# Design review: a minibinder against an alkyl sulfatase C-terminal domain

The surface covered by this 75-residue helical binder is largely helical itself, with nonpolar side chains lying among polar and charged ones. It belongs to a bacterial alkyl sulfatase C-terminal domain-containing protein.

Target sequence: MTTSTTVRFLSDAYLTEFGQLAAQEQSPIPHVNVRLQFHATDTPEGPVDYHLLIEEGVVVEAGRGLLASPDLAITASYGDLVAFQAGGLHAATAFVTGQFAVTGDKAKLLELMVVLQSGQYHRLTAGLWARTTS

Starting binder: SSEEAREAVRNIKRFLRGLIEKNGYPEENVIRFARILVRSIFKELGESDEAAEEAFQELVRFLRRAIREKAERDQ

Here is the predicted structure of the unmutated complex.
Amino acid sequence: MTTSTTVRFLSDAYLTEFGQLAAQEQSPIPHVNVRLQFHATDTPEGPVDYHLLIEEGVVVEAGRGLLASPDLAITASYGDLVAFQAGGLHAATAFVTGQFAVTGDKAKLLELMVVLQSGQYHRLTAGLWARTTS
Amino acid sequence: SSEEAREAVRNIKRFLRGLIEKNGYPEENVIRFARILVRSIFKELGESDEAAEEAFQELVRFLRRAIREKAERDQ
Repeated sequence: MTTSTTVRFLSDAYLTEFGQLAAQEQSPIPHVNVRLQFHATDTPEGPVDYHLLIEEGVVVEAGRGLLASPDLAITASYGDLVAFQAGGLHAATAFVTGQFAVTGDKAKLLELMVVLQSGQYHRLTAGLWARTTS
Repeated sequence: SSEEAREAVRNIKRFLRGLIEKNGYPEENVIRFARILVRSIFKELGESDEAAEEAFQELVRFLRRAIREKAERDQ
């Protein structure tokens, strides 16, 4: 089914679809397991908390809300998260400039970067971004 | 640009030194992370592979010193 339905970035619909596409499109990457929390600031709805569960390099769950025991938490502005998803802000740059402010088990950052810089992750985000409003 | 590259190296040093001070991250993992960061950012800045490798070698020397200094303080 081809649909012209658009979704708002970081909405429940966006995150549900992101997780579904990830389950279909990503291939496993051994030994990459990250419970990742996001705190998005300055969104159109105010602050938004959302999370990704990454098991063997694949996003197996994406959703709104707080994880009980995250490995890492990233605080970032909505604008920086939009730029990242749209390809205007590179992940490595965002971390080293502090645009992605990281707390928690920073040893997990190497595992996370393997996922965020993978070609399969980029293709996943670019595909969904084409029908996402911000 | 050359100025953007120098600023990137300063930012990478600050970020990775923070990891060393807070985490006890194994040296090989810090150095691998340094390589990923330098190559990714220098490519984005349009810098050559040679410039990225030179910056990486500078970072390796800096990071090994930082790790040694942390270990000495922890003794």

All structures and outcomes here are computed, not measured. Mutations are always in the binder, and residues numbered 90 or above are the target's. Each variant is built on and compared with the reference, the best design so far, initially the starting binder.

## Around target Lys106 and Leu110

The first variant changes leucine 19 to tryptophan and arginine 32 to lysine, residues that rest on target Lys106 and Leu110 respectively. Introduced into the binder, these mutations compromise predicted affinity. No reliable bound arrangement emerges, so crowding by the bulky tryptophan is only a guess.

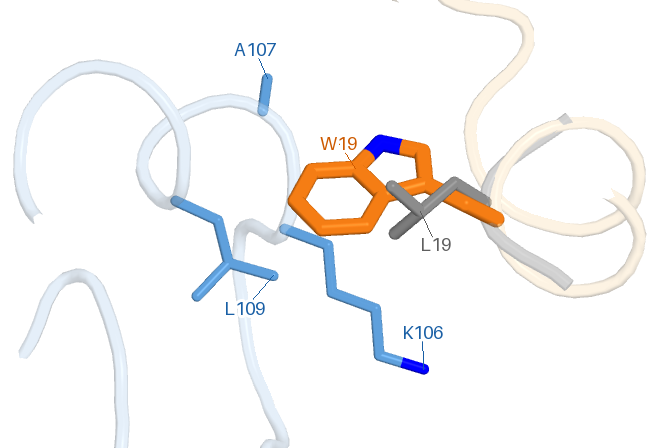
Leucine 19 (gray) to tryptophan (orange), overlaid on the reference pose, with target Lys106, Ala107 and Leu109 (blue). Only one of the repeated predictions is pictured each time, with dashes for its possible hydrogen bonds; some don't hold up in repeat predictions, and the text doesn't count them.

Next come asparagine 23 to aspartate and phenylalanine 33 to leucine. Asn23 grazes target Asp105, Lys106 and Ala107, while Phe33 lies against Leu109, Leu110 and Met113. Predicted binding improves greatly, and this becomes the reference. Asp23 forms a salt bridge with Lys106, and binder Tyr25 gains packing and a backbone hydrogen bond there. Leu33 keeps the leucines but loses Met113. The charge pair plausibly drives the gain, though neither mutation is isolated.

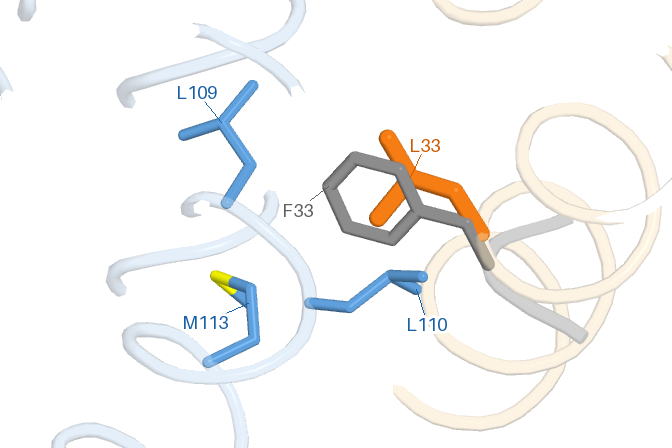
Phenylalanine 33 to leucine, with target Leu109, Leu110 and Met113.

## Target Val96 and its surroundings

Isoleucine 12 to methionine, arginine 32 to glutamine and glutamate 44 to isoleucine alter residues touching target Val96, Leu110 and His90 respectively. The prediction: a far worse binder. Gln32 and Ile44 keep their partners, but Met12 only brushes Val96. Looser packing or the lost charges may be responsible.

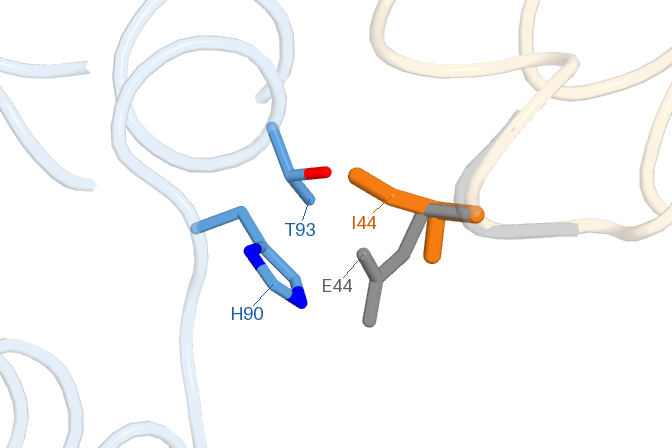
Glutamate 44 to isoleucine, with target His90 and Thr93.

Phenylalanine 15 to arginine replaces a ring lying on target Phe95, Val96 and Leu109, and serine 40 to glutamate replaces a hydrogen-bond partner of Gln117. Together they severely compromise modelled affinity. Glu40 keeps that bond and Arg15 bonds to the Phe95 backbone, but positions 15 and 33 both lose Leu109. A charge probably suits this nonpolar patch poorly.

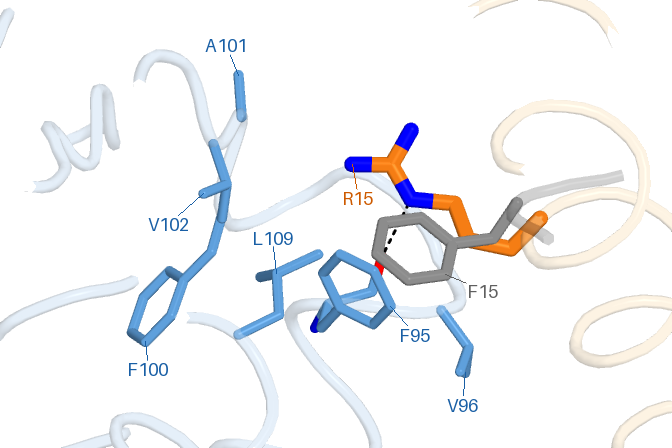
Phenylalanine 15 to arginine, with target Phe95, Val96, Val102 and Leu109.

Another variant changes isoleucine 12, arginine 32 and isoleucine 41 to phenylalanine. Ile12 meets target Val96, Arg32 meets Leu110, and Ile41 covers Ala92, Thr93 and Val96. Computed binding suffers badly. The binder cannot be placed with confidence, perhaps because the rigid rings need more room than these sites offer.

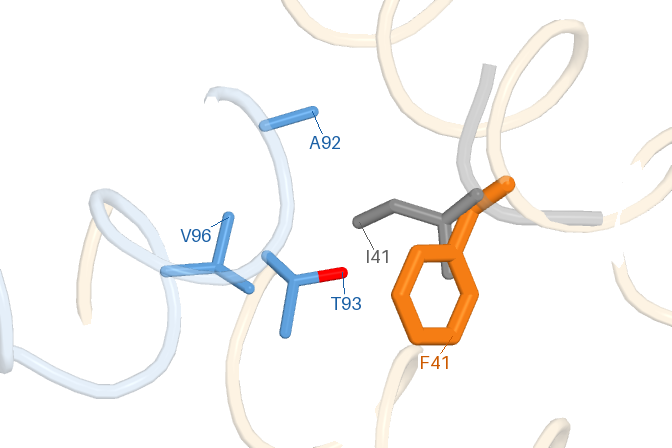
Isoleucine 41 to phenylalanine, overlaid on the reference pose, with target Ala92, Thr93 and Val96.

## The binder's loop and flanking helices

Tyrosine 25 to leucine changes a loop residue that contacts target Lys106 and Ala107 and hydrogen-bonds to the Lys106 backbone. With it come serine 2 to glutamate and glutamine 75 to asparagine, both off the interface. The prediction: a better binder, and the new reference. Leu25 stays on Lys106 without the hydrogen bond, and binder Phe15 gains Val102. That bond appears dispensable, though the gain cannot be assigned to one mutation.

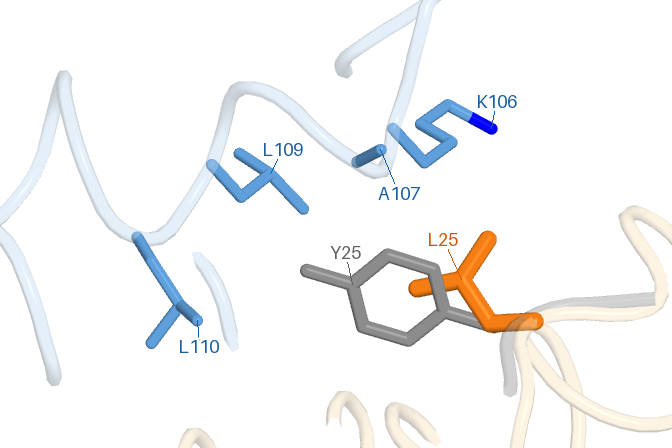
Tyrosine 25 to leucine, with target Lys106, Ala107, Leu109 and Leu110.

Leucine 25 to alanine and arginine 32 to glutamine, at target Lys106 and Leu110, accompany isoleucine 41 to valine and glutamate 44 to leucine. Ile41 covers Ala92, Thr93 and Val96, while Glu44 touches His90 and now hydrogen-bonds to Thr93. Expected affinity is greatly compromised. Ala25 loses steady contact, Val41 only skims Ala92 and Thr93, and Leu44 cannot make the hydrogen bond. The shortened side chains probably lack the necessary reach.

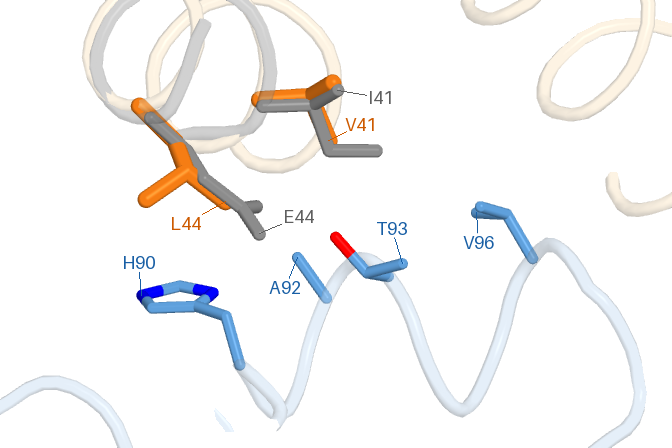
Isoleucine 41 to valine and glutamate 44 to leucine, with target His90, Ala92, Thr93 and Val96.

Leucine 25 to glutamate, arginine 32 to tryptophan and isoleucine 41 to methionine revisit the contacts with target Lys106, Leu110 and the Ala92 patch. Here predicted binding suffers. Trp32 and Met41 retain their partners, but Glu25 sits near target Asp105, and binder Ile12 and Leu19 lose Val96 and Leu109 respectively. Repulsion between the acids likely contributes.

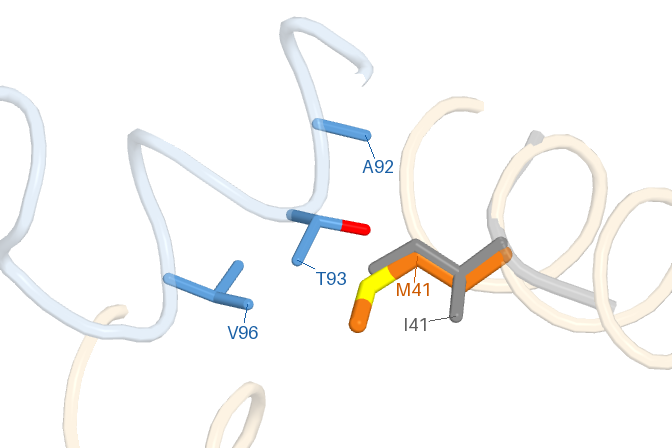
Isoleucine 41 to methionine, with target Ala92, Thr93 and Val96.

Asparagine 11 to isoleucine and arginine 32 to methionine change contacts with target Val96 and Leu110. The same variant takes aspartate 23 to histidine and glutamate 44 to serine, replacing the polar partners of Lys106 and Thr93. The computed result: a much worse binder. His23 offers a hydrogen bond in place of the salt bridge, Ser44 loses Thr93, and packing thins at binder positions 12, 15 and 33. Weaker polar anchoring may loosen the whole face.

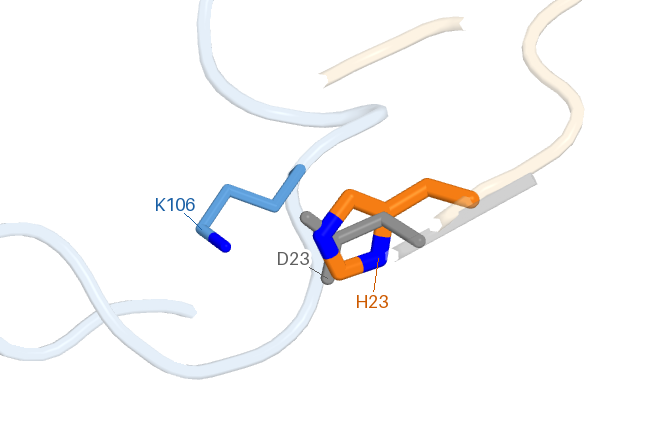
Aspartate 23 to histidine, with target Lys106.

## From target Ala92 across to Lys106

Leucine 37 to phenylalanine, at a site on target Ala92 and Val96, comes with glycine 18 to glutamate, leucine 63 to threonine and alanine 66 to valine, where there is no steady target contact. Introduced together, they improve predicted affinity, and all enter the reference. Phe37 adds Phe95 and Met113, while Leu109 passes from binder Leu19 to Phe15. The ring plausibly fills nonpolar space better, although the other mutations may contribute.

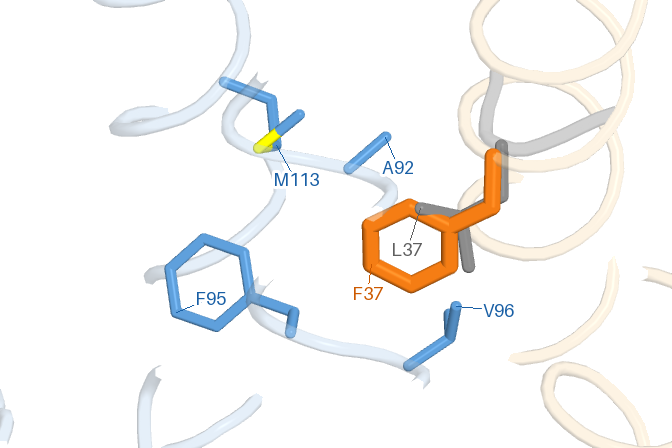
Leucine 37 to phenylalanine, with target Ala92, Phe95, Val96 and Met113.

Aspartate 23 to glutamate, leucine 25 to valine and arginine 32 to lysine are conservative changes at the Lys106 salt bridge, the loop's contact with Lys106 and Ala107, and the Leu110 contact. Modelled binding suffers heavily. The salt bridge and Leu110 contact survive, but Val25 hardly reaches Lys106. Lost loop packing may matter, though the contacts do not fully explain so large a drop.

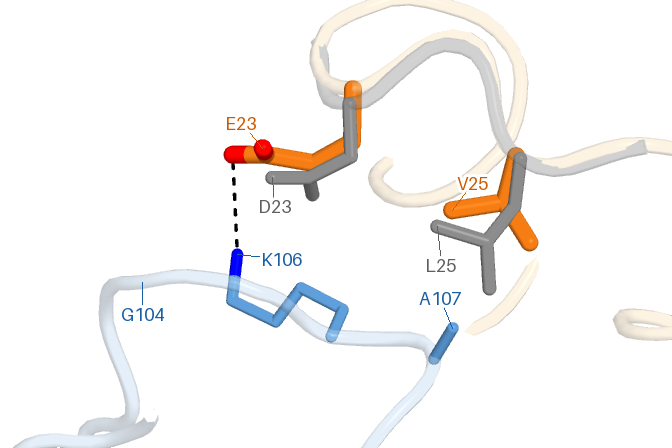
Aspartate 23 to glutamate and leucine 25 to valine, with target Gly104, Lys106 and Ala107.

Leucine 33 to arginine affects packing against target Leu109 and Leu110, and glutamate 44 to proline affects contacts with His90 and Thr93. The prediction: a far worse binder. No dependable complex results; a buried charge and a helix disrupted by proline are both possible causes.

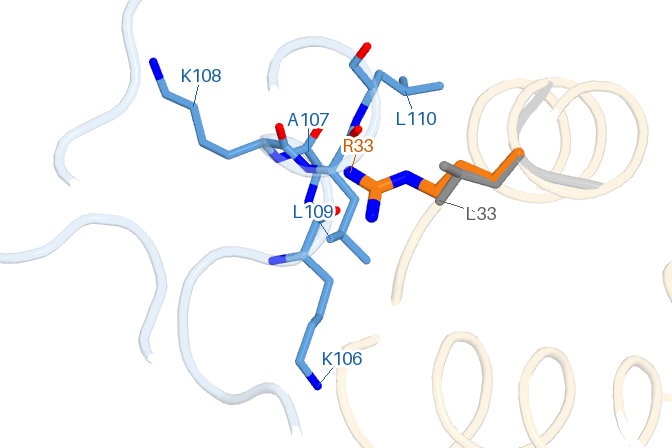
Leucine 33 to arginine, overlaid on the reference pose, with target residues Lys106 through Leu110.

## Along the binder's first and second helices

Valine 9 to isoleucine and leucine 45 to isoleucine involve residues with no lasting target contact. Predicted affinity is roughly conserved, and the reference stays. Neither isoleucine engages the target, which probably explains the tolerance.

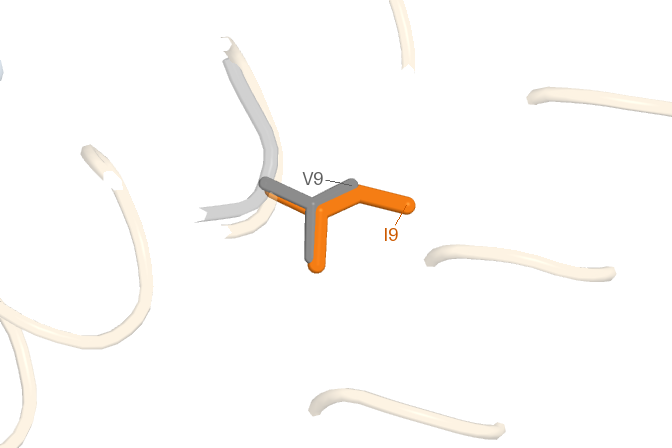
Valine 9 to isoleucine, with no target residue close enough to be drawn.

Isoleucine 12 to lysine and arginine 14 to lysine join leucine 33 to arginine and phenylalanine 37 to tyrosine. Ile12 rests on target Val96, which Arg14 grazes; Leu33 meets Leu109 and Leu110; Phe37 spans Ala92, Phe95, Val96 and Met113. Computed binding suffers greatly. There is no trustworthy pose to inspect, but charges and a hydroxyl are probably costly to bury against these nonpolar residues.

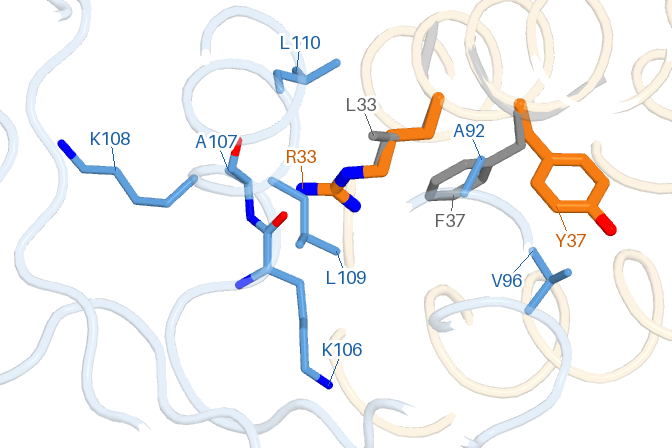
Leucine 33 to arginine and phenylalanine 37 to tyrosine, overlaid on the reference pose, with target Ala92, Val96, Leu109 and Leu110.

Aspartate 23 to glutamine, asparagine 29 to tryptophan and isoleucine 41 to threonine alter the partners of target Lys106, Leu110 and the Ala92 patch respectively. The modelled result: a much worse binder. Trp29 keeps Leu110, but Gln23 makes no salt bridge and Thr41 merely brushes Thr93. Either loss could contribute.

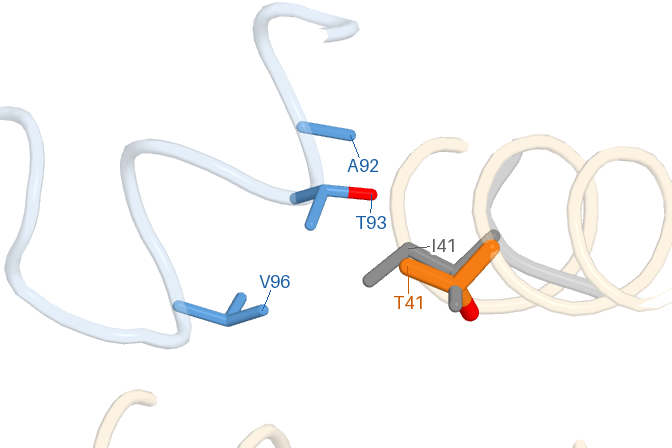
Isoleucine 41 to threonine, with target Ala92, Thr93 and Val96.

Phenylalanine 15 to glutamate replaces the ring on target Phe95, Val96, Val102 and Leu109. Alongside it are aspartate 23 to glutamate and leucine 25 to histidine, both at Lys106, and asparagine 29 to leucine, at Leu110. Predicted affinity is severely compromised. The salt bridge holds and Leu29 broadens its contacts, but Glu15 retains only a glancing touch on Phe95, binder Phe37 loses Met113, and Glu44 loses its Thr93 bond. Removing the ring likely outweighs any added packing.

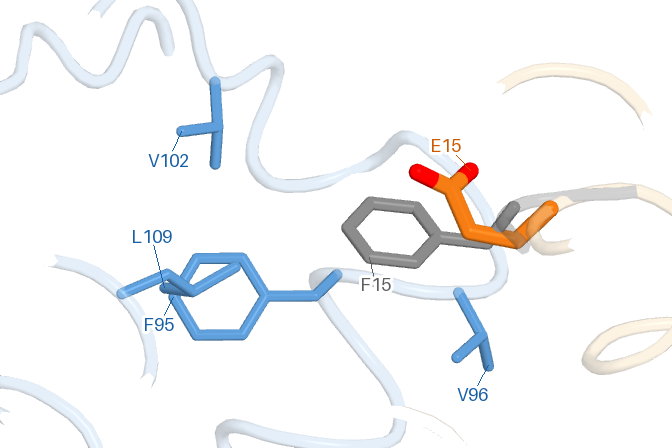
Phenylalanine 15 to glutamate, with target Phe95, Val96, Val102 and Leu109.

## The whole interface

The best design, predicted to bind far better than the start and with a confidently modelled interface, carries Glu2, Glu18, Asp23, Leu25, Leu33, Phe37, Thr63, Val66 and Asn75.

Final binder: SEEEAREAVRNIKRFLRELIEKDGLPEENVIRLARIFVRSIFKELGESDEAAEEAFQELVRFTRRVIREKAERDN

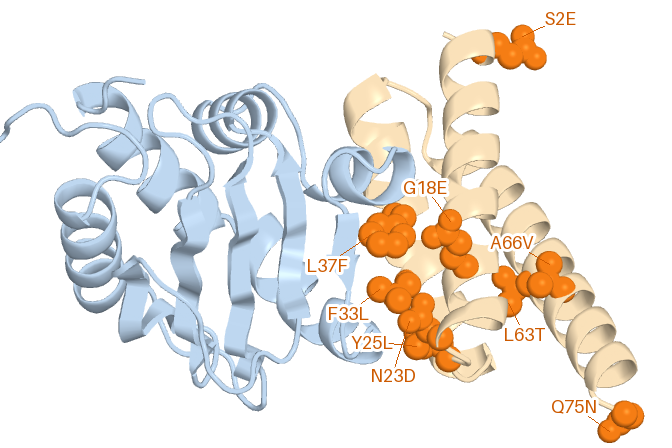
The final complex, with the target pale blue, the binder pale orange and side chains that differ from the start as orange spheres.

The predictions favor a nonpolar center on the binder: phenylalanines at 15 and 37 against target Phe95 and Val96, isoleucines at 12 and 41 around Val96, and leucine at 33 on Leu109 and Leu110. At the edges they favor Asp23 paired with target Lys106, Leu25 packed beside it, and hydrogen bonds from Ser40 to Gln117 and Glu44 to Thr93. Binder Arg32 is worth keeping, since every variant replacing it fares worse, though it never changes alone.

Because the mutations come in groups, the cautions are also inferences. The predictions argue against charges at 12, 15 or 33, short side chains at 25 or 41, an acid near target Asp105, proline in the second helix, and several added rings at once.